Q: The target is an oxidoreductase from an unclassified Streptomyces: MVTTLAAAATFTIVMPTGTAFAMNEVSCADQGAFLRIQSHHSTGIKSEDCYANAGKVDFKGWWIDKISTGNNDVKLYDANGAVVSISRNRVVTYPNNPPKINAVEIL

The starting binder is a nanobody, numbered sequentially along its chain: DVQLQASGGGSVQAGGSLRLSCVASQNILRFYTMGWYRQVPGSQRERVALIAGDVAAYAGSVEGRFTISRDNAKNSIYLQMNNLKPEDSAVYYCRAENRYDYWGQGTQVTVSS

Folding the sequences together gives this model.
């Protein structure tokens, strides 16, 4: 599955049988239109992951330190059961009590 | 430009083992968080295992069964996958991450029941 920032529109690929549009990991080297998430694991390892297209990604076992929604409306599914909505064009940082997030969704 | 080449995928029966390899074109492993991700058609890529320095993190679904390791002299990381299950079937991708972000081509793992 491929999404490109240069297209400005939802990237459309004719997909093989059984493929659906899904939220997908994309390179974080690109511009800030993507959903960008900085997260950490209990071991101290940190990762930055970027996503495009509507859909949901599993995030179990990770805490979000910073999230930039880019051009996306987003839901976070907190490990405590709460569902948090964050509008596009927002940057949220969690300096002290980063939430442990089970899933992230681009609407 | 860094290139990553993943290999070692294949078909195995449930309970079997496979070892994936990812070789980098340059001596980069020391400066990057390296990792393995996997993707099933119709789903997003998910983090499977990350390694930074000598510390590793694993997805809960693979902990105790998979081991990530690195060999800086060979510019390579590995994923040893033991006790494979049908739900481990996916395309596996390696990644090198710091302020730059590089992805390898995928290698297919298929686990039959």
């Amino acid at each position: 599955m491929v999404t490109t920032l240069a297209a400005a529109a939802t990237f459309t690929i004719v997909m093989p049988t059984g493929t659906a549009f899904a939220m997908n990991e994309v390179s974080c080297a690109d511009q800030g239109a993507f959903l960008r998430i900085q997260s950490h694991h209990s071991t101290g390892i940190k990762s930055e992951d970027c996503y495009a297209n509507a859909g949901k990604v599993d995030f179990k076992g990770w805490w979000i330190d910073k999230i930039s929604t880019g051009n996306n409306d987003v839901k976070l599914y907190d490990a405590n059961g709460a569902v948090v909505s964050i509008s596009r064009n927002r940057v949220v940082t969690y300096p002290n009590n980063p939430p442990k997030i089970n899933a992230v969704e681009i609407l | 430009d860094v290139q990553l080449q993943a290999s070692g995928g294949g078909s195995v029966q449930a309970g079997g083992s496979l070892r994936l390899s990812c070789v980098a074109s340059q001596n980069i492993l020391r400066f990057y968080t390296m990792g393995w991700y996997r993707q099933v058609p119709g789903s997003q890529r998910e983090r499977v295992a990350l390694i930074a320095g000598d510390v590793a993190a694993y997805a809960g679904s693979v902990e105790g069964r998979f081991t990530i390791s690195r060999d800086n002299a060979k510019n390579s990381i590995y994923l040893q996958m033991n006790n494979l299950k049908p739900e481990d079937s996916a395309v596996y991708y390696c990644r090198a991450e710091n302020r730059y972000d590089y992805w390898g081509q995928g290698t297919q793992v298929t686990v039959s029941s």

A: All structures and binding effects here are computed rather than measured, and may be mistaken.

Q: The binder's Leu50, in CDR2, rests against target Ile45 and Trp62. Is binding impaired by Leu50→Val?

A: Yes, severely, in the prediction. No reliable bound arrangement emerges. Valine is still hydrophobic, but probably too short to fill the space leucine occupies.

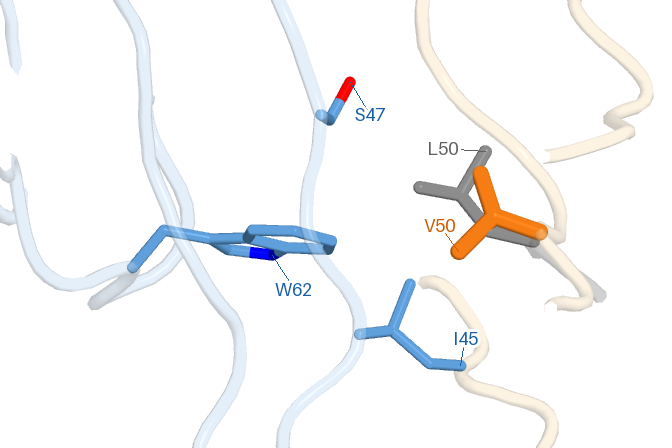
Leu50→Val beside target Ile45, Ser47 and Trp62, with the old side chain gray, the new one orange and target residues blue. Throughout, dashed lines are the polar contacts of just the one model drawn; the text follows the consensus of the predictions, so the two can differ.

Q: The binder's Thr33, in CDR1, grazes target Ile45 and Lys46. What is the expected outcome of Thr33→Val?

A: Probably diminished binding, and the binder cannot be placed with confidence. Valine has threonine's shape without its hydroxyl, which suggests the hydroxyl is useful.

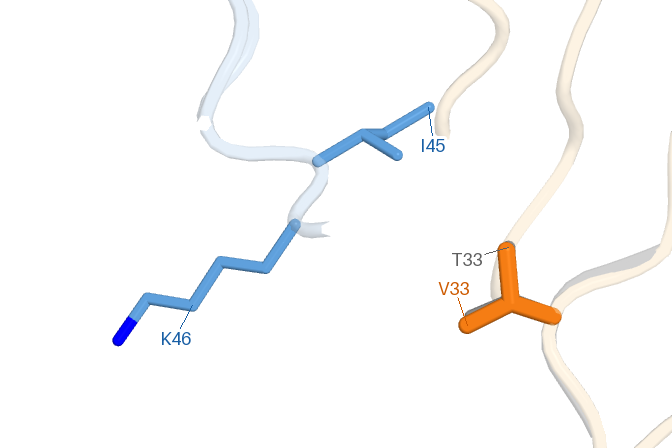
Thr33→Val overlaid on the earlier pose, near target Ile45 and Lys46.

Q: Does Thr33→Asp, at that same lightly touching position, make the nanobody bind better?

A: No, it is predicted to bind far worse, with no dependable pose. Aspartate trades the hydroxyl for a charge that may be costly to shield from water.

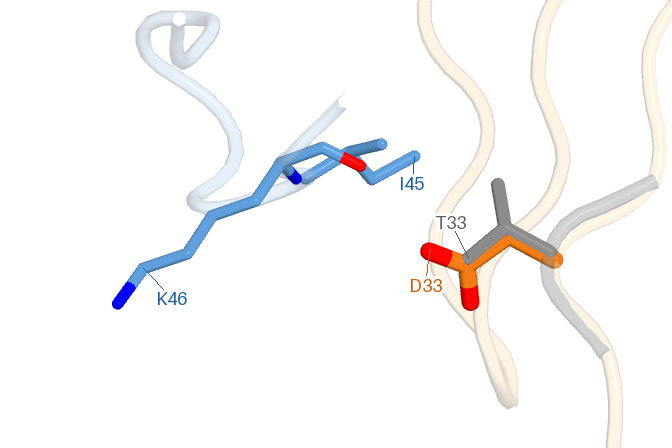
Thr33→Asp overlaid on the earlier pose, near target Ile45 and Lys46.

Q: The binder's Ala52, in CDR2, just brushes target Ile45. Could Ala52→Leu give a tighter hold?

A: No, the modelled hold is looser, and the placement is uncertain. There may be little room here for more than a methyl group.

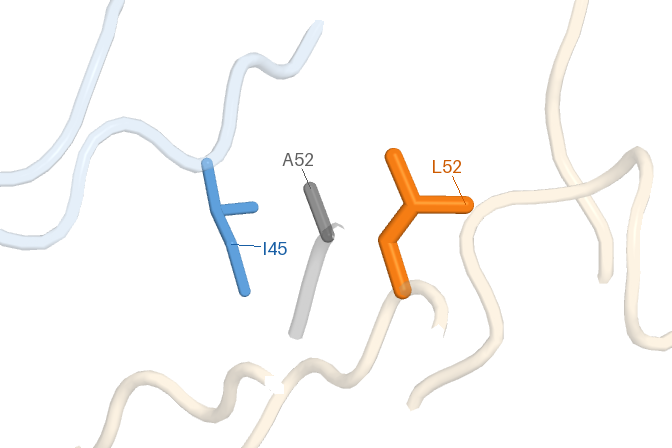
Ala52→Leu beside target Ile45.

Q: Back at the leucine that lies on target Ile45 and Trp62, can Leu50→Asp be regarded as beneficial?

A: No, it is predicted to be highly detrimental. No convincing complex forms, plausibly because a carboxylate is a poor partner for these nonpolar side chains.

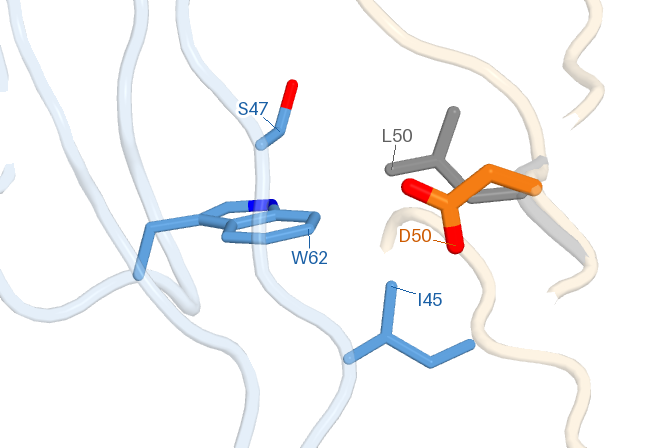
Leu50→Asp overlaid on the earlier pose, with target Ile45, Ser47 and Trp62.

Q: Up, down or flat: how does Thr33→Asn, at the edge of target Ile45 and Lys46, affect binding?

A: Sharply down, as computed, with the pose unresolved. Polarity alone seems insufficient, and the position may need threonine's branched shape and hydroxyl together.

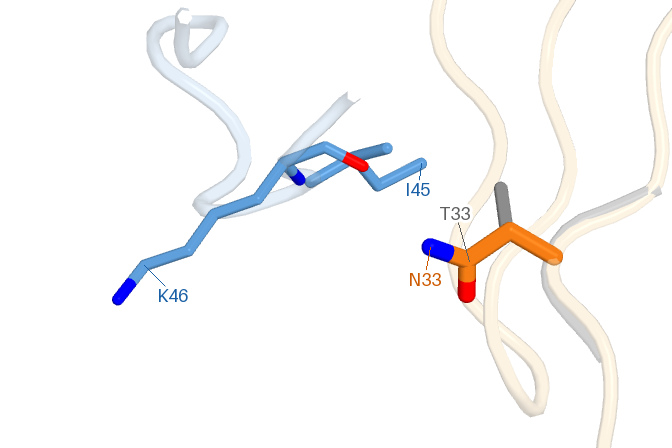
Thr33→Asn overlaid on the earlier pose, near target Ile45 and Lys46.

Q: The binder's Ala57, in CDR2, sits against target His41. Is binding impaired by Ala57→Tyr?

A: Yes, a large loss is predicted, and the binder finds no clear position. Alanine already reaches the histidine, so an aromatic ring probably crowds it.

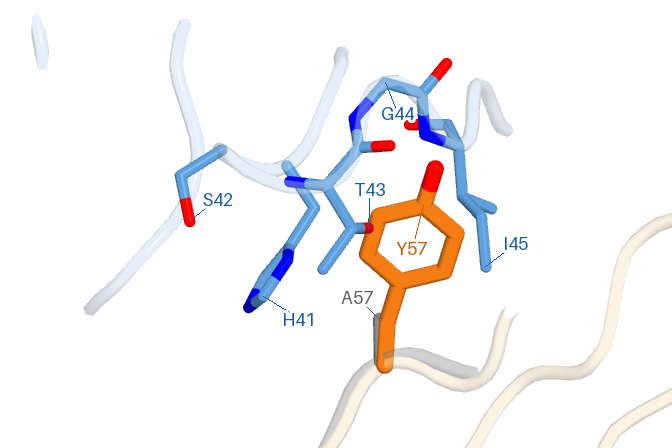
Ala57→Tyr overlaid on the earlier pose, along target His41 through Ile45.

Q: What is the expected outcome of Ala52→Thr, where the alanine skims target Ile45?

A: Probably diminished binding, with no trustworthy contacts to inspect. Polar threonine and nonpolar leucine both fall short, pointing to size as the problem.

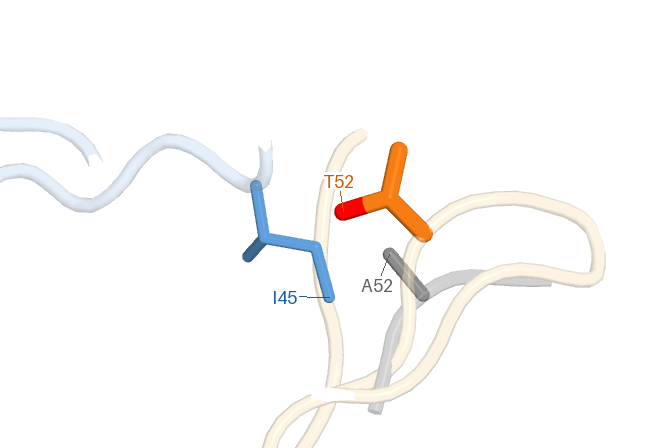
Ala52→Thr beside target Ile45.

Q: The binder's Ala56, in CDR2, lightly touches target Thr43 and Ile45. Does Ala56→Tyr make it bind better?

A: No, predicted binding is much worse, and the docking is uncertain. The bulky ring may disturb how CDR2 lies along the target.

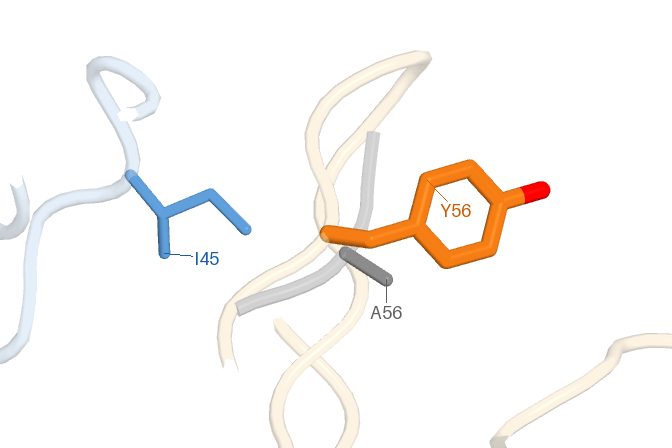
Ala56→Tyr overlaid on the earlier pose, near target Ile45.

Q: The binder's Arg95, in CDR3, forms salt bridges with target Glu25 and Asp49 and hydrogen-bonds to the backbone of target Glu48. Could Arg95→Thr tighten the hold?

A: No, a far looser hold is expected, without a settled pose. Threonine lacks the reach and positive charge that this acidic patch appears to favor.

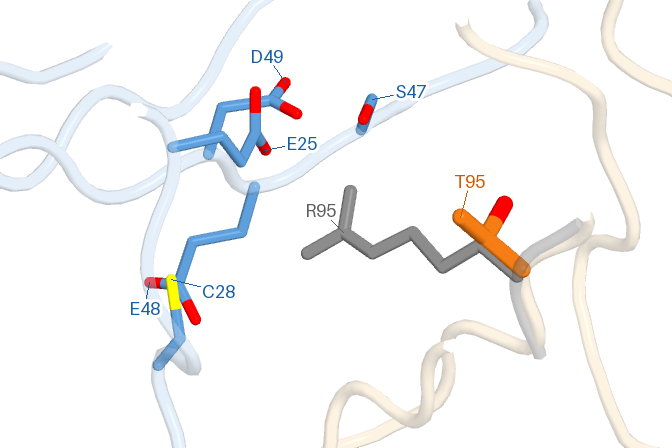
Arg95→Thr overlaid on the earlier pose, with target Glu25, Glu48 and Asp49.

Q: Can Ala56→Pro, on the fringe of target Thr43 and Ile45, be regarded as beneficial?

A: No, it is computed to be detrimental, though less so than tyrosine. The bound geometry is unclear. Proline restricts the backbone and removes its amide hydrogen, which could also distort CDR2.

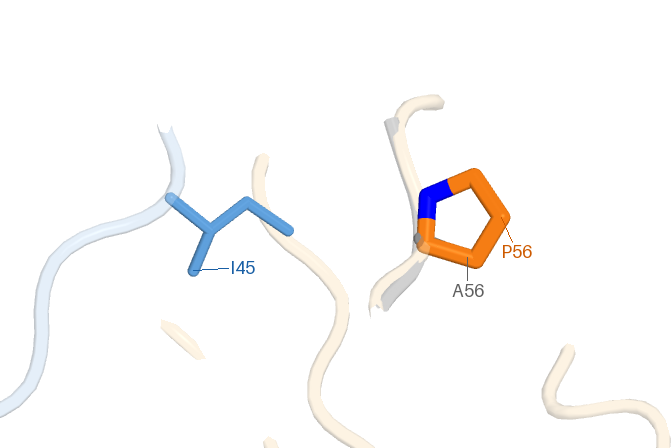
Ala56→Pro near target Ile45.

Q: Up, down or flat: what does Leu50→Gly do at the contact with target Ile45 and Trp62?

A: Far down, in the prediction, with no credible pose. Removing the side chain probably leaves a gap and makes the backbone more flexible.

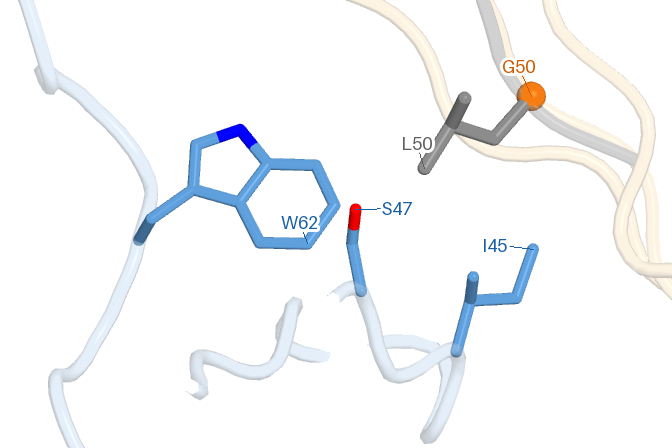
Leu50→Gly overlaid on the earlier pose, with target Ile45, Ser47 and Trp62.

Q: At that same contact, is binding impaired by Leu50→Tyr?

A: Yes, modelled binding is greatly impaired, and placement is again unreliable. Smaller, charged and larger replacements all lose, suggesting a close fit around leucine. The starting sequence remains the best design so far.

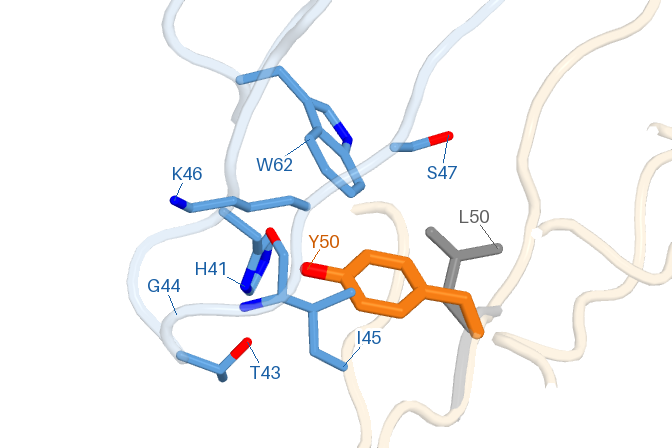
Leu50→Tyr overlaid on the earlier pose, among target residues including His41, Ile45 and Trp62.

Q: The binder's Asp101, in CDR3, hydrogen-bonds to the backbone of target Cys28. What is the expected outcome of Asp101→Trp?

A: Probably unchanged binding, so aspartate stays. The pose shifts, with tryptophan lying against target Cys28, Ala29 and Glu48 and hydrogen-bonding to that glutamate's backbone. Binder Ala52 now presses on target Ile45, and binder Arg95 gains a hydrogen bond to target Ser47, while binder Glu97 loses its packing on that serine. The gains and losses may cancel.

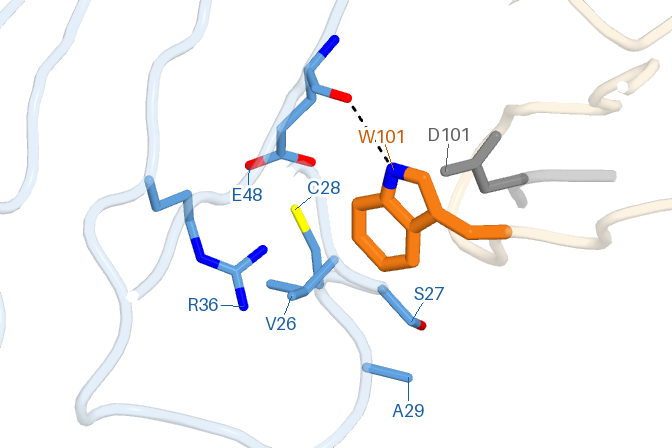
Asp101→Trp among target residues including Cys28, Ala29 and Glu48.

Q: The binder's Glu97, in CDR3, lies against target Ser47 and Glu48, hydrogen-bonding to the serine and to the glutamate's backbone. Does Glu97→Gln make it bind better?

A: Yes, predicted binding goes up greatly, and this variant becomes the best design so far. The pose shifts, and glutamine keeps the hydrogen bonds, though not the packing. A neutral amide likely preserves the bonding while relieving repulsion from target Glu48 and Asp49.

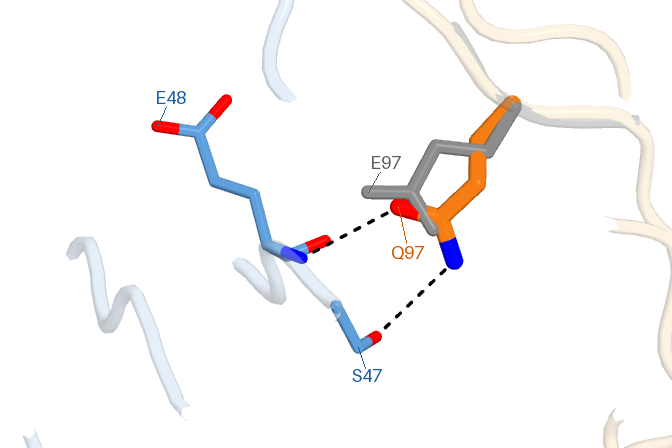
Glu97→Gln beside target Ser47 and Glu48, with the old binder overlaid on the new pose.

Q: The binder's Tyr100, in CDR3, has no lasting contact with the target. With Gln97 in place, could Tyr100→Phe tighten the hold?

A: No, the computed hold stays similar, and tyrosine is kept. The pose shifts, but phenylalanine makes no steady contact either, so the hydroxyl seems to matter little.

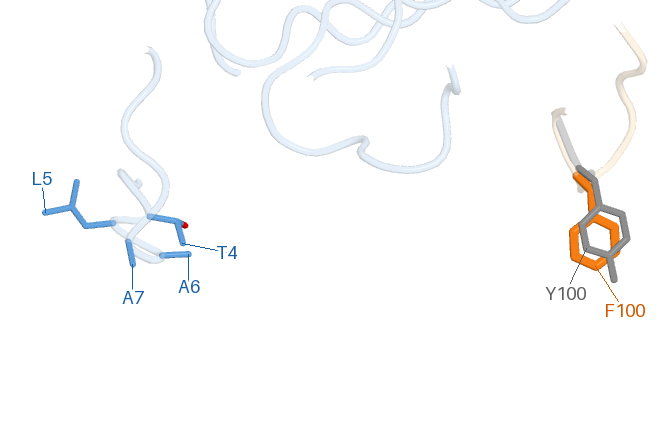
Tyr100→Phe with target Thr4, Leu5, Ala6 and Ala7.

Q: The binder's Asn98, also in CDR3, likewise lacks a stable target contact. Can Asn98→Asp be regarded as beneficial?

A: Yes, it is predicted to be beneficial, and it joins Gln97 in the best design so far. Aspartate makes no consistent contact itself, but binder Thr33 gains a hydrogen bond to the backbone of target Lys46, and binder Trp103 settles against target Val26. The effect may be indirect, through loop shape, though the contacts do not show how.

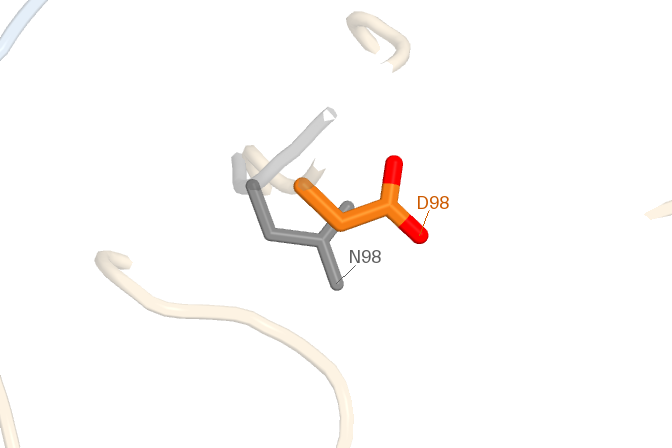
Asn98→Asp, with no target residue near enough to be drawn.

Q: The binder's Ile51, in CDR2, scarcely meets target Ile45. Up, down or flat for Ile51→Pro?

A: Steeply down, as modelled, with no well-defined complex, so isoleucine stays. Such a slight contact hardly explains the loss. More likely, proline disrupts the backbone that positions binder Leu50 and Ala52.

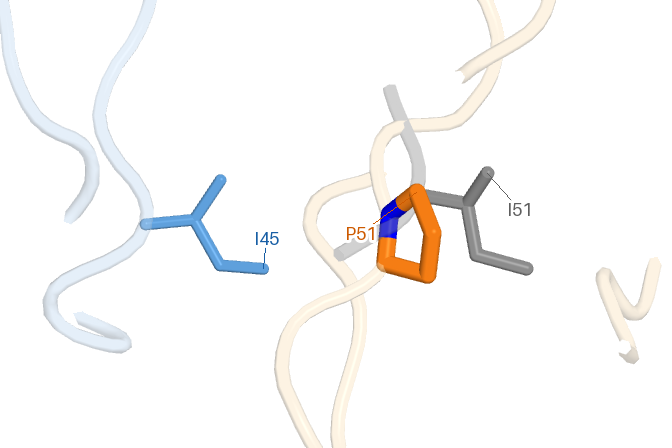
Ile51→Pro near target Ile45.

Q: The binder's Val55, in CDR2, nestles against target Thr43 and Ile45. Is binding impaired by Val55→Ile?

A: No, it is predicted to be preserved. Isoleucine touches the same residues, while binder Arg45 and Trp103 lose contact with target Val26. The extra carbon seems tolerated without adding anything, so valine stays.

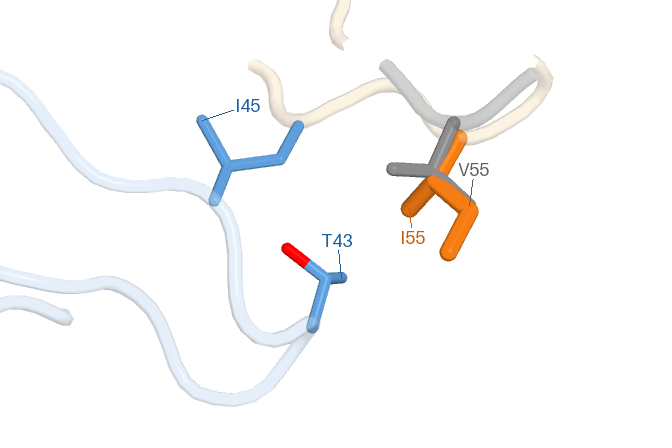
Val55→Ile beside target Thr43 and Ile45.

Q: Which design is best overall?

A: The one carrying Glu97→Gln + Asn98→Asp. It is predicted to bind far better than the start, with moderate confidence in the modelled interface.

Its sequence is: DVQLQASGGGSVQAGGSLRLSCVASQNILRFYTMGWYRQVPGSQRERVALIAGDVAAYAGSVEGRFTISRDNAKNSIYLQMNNLKPEDSAVYYCRAQDRYDYWGQGTQVTVSS

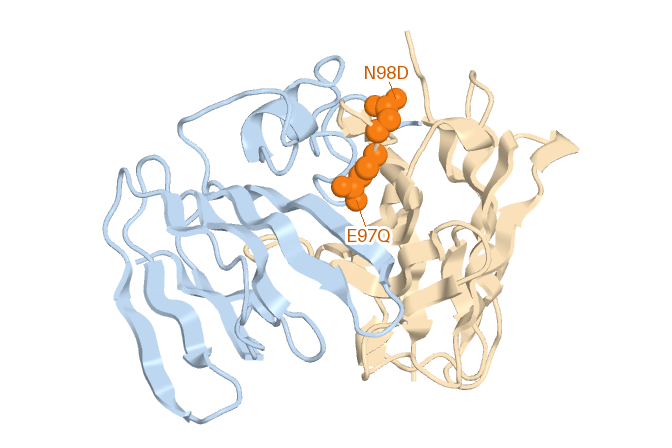
The final complex, with the target pale blue, the binder pale orange and the side chains of Gln97 and Asp98 as orange spheres.

Q: What does this target want from a binder?

A: The predictions favor a closely fitted nonpolar CDR2 surface: leucine at binder position 50 against target Ile45 and Trp62, small alanines at 52 and 57 against target Ile45 and His41 respectively, and valine or isoleucine at 55.

Along target Lys46 to Asp49, they favor polar partners. Binder Thr33 bonds to the backbone, binder Arg95 supplies a long, positive side chain, and binder Gln97 offers hydrogen bonds without a negative charge. Aspartate is favored at binder position 98, outside direct contact. The binder's framework also takes part, with Tyr37 and Arg47 meeting target Asp49 and Trp103 meeting target Val26, although no variant tests those positions.

The predictions argue against replacing the binder's Thr33, Leu50 or Arg95, adding bulk at 52, 56 or 57, putting proline at 51 or 56, and leaving glutamate at 97 beside the target's acidic residues.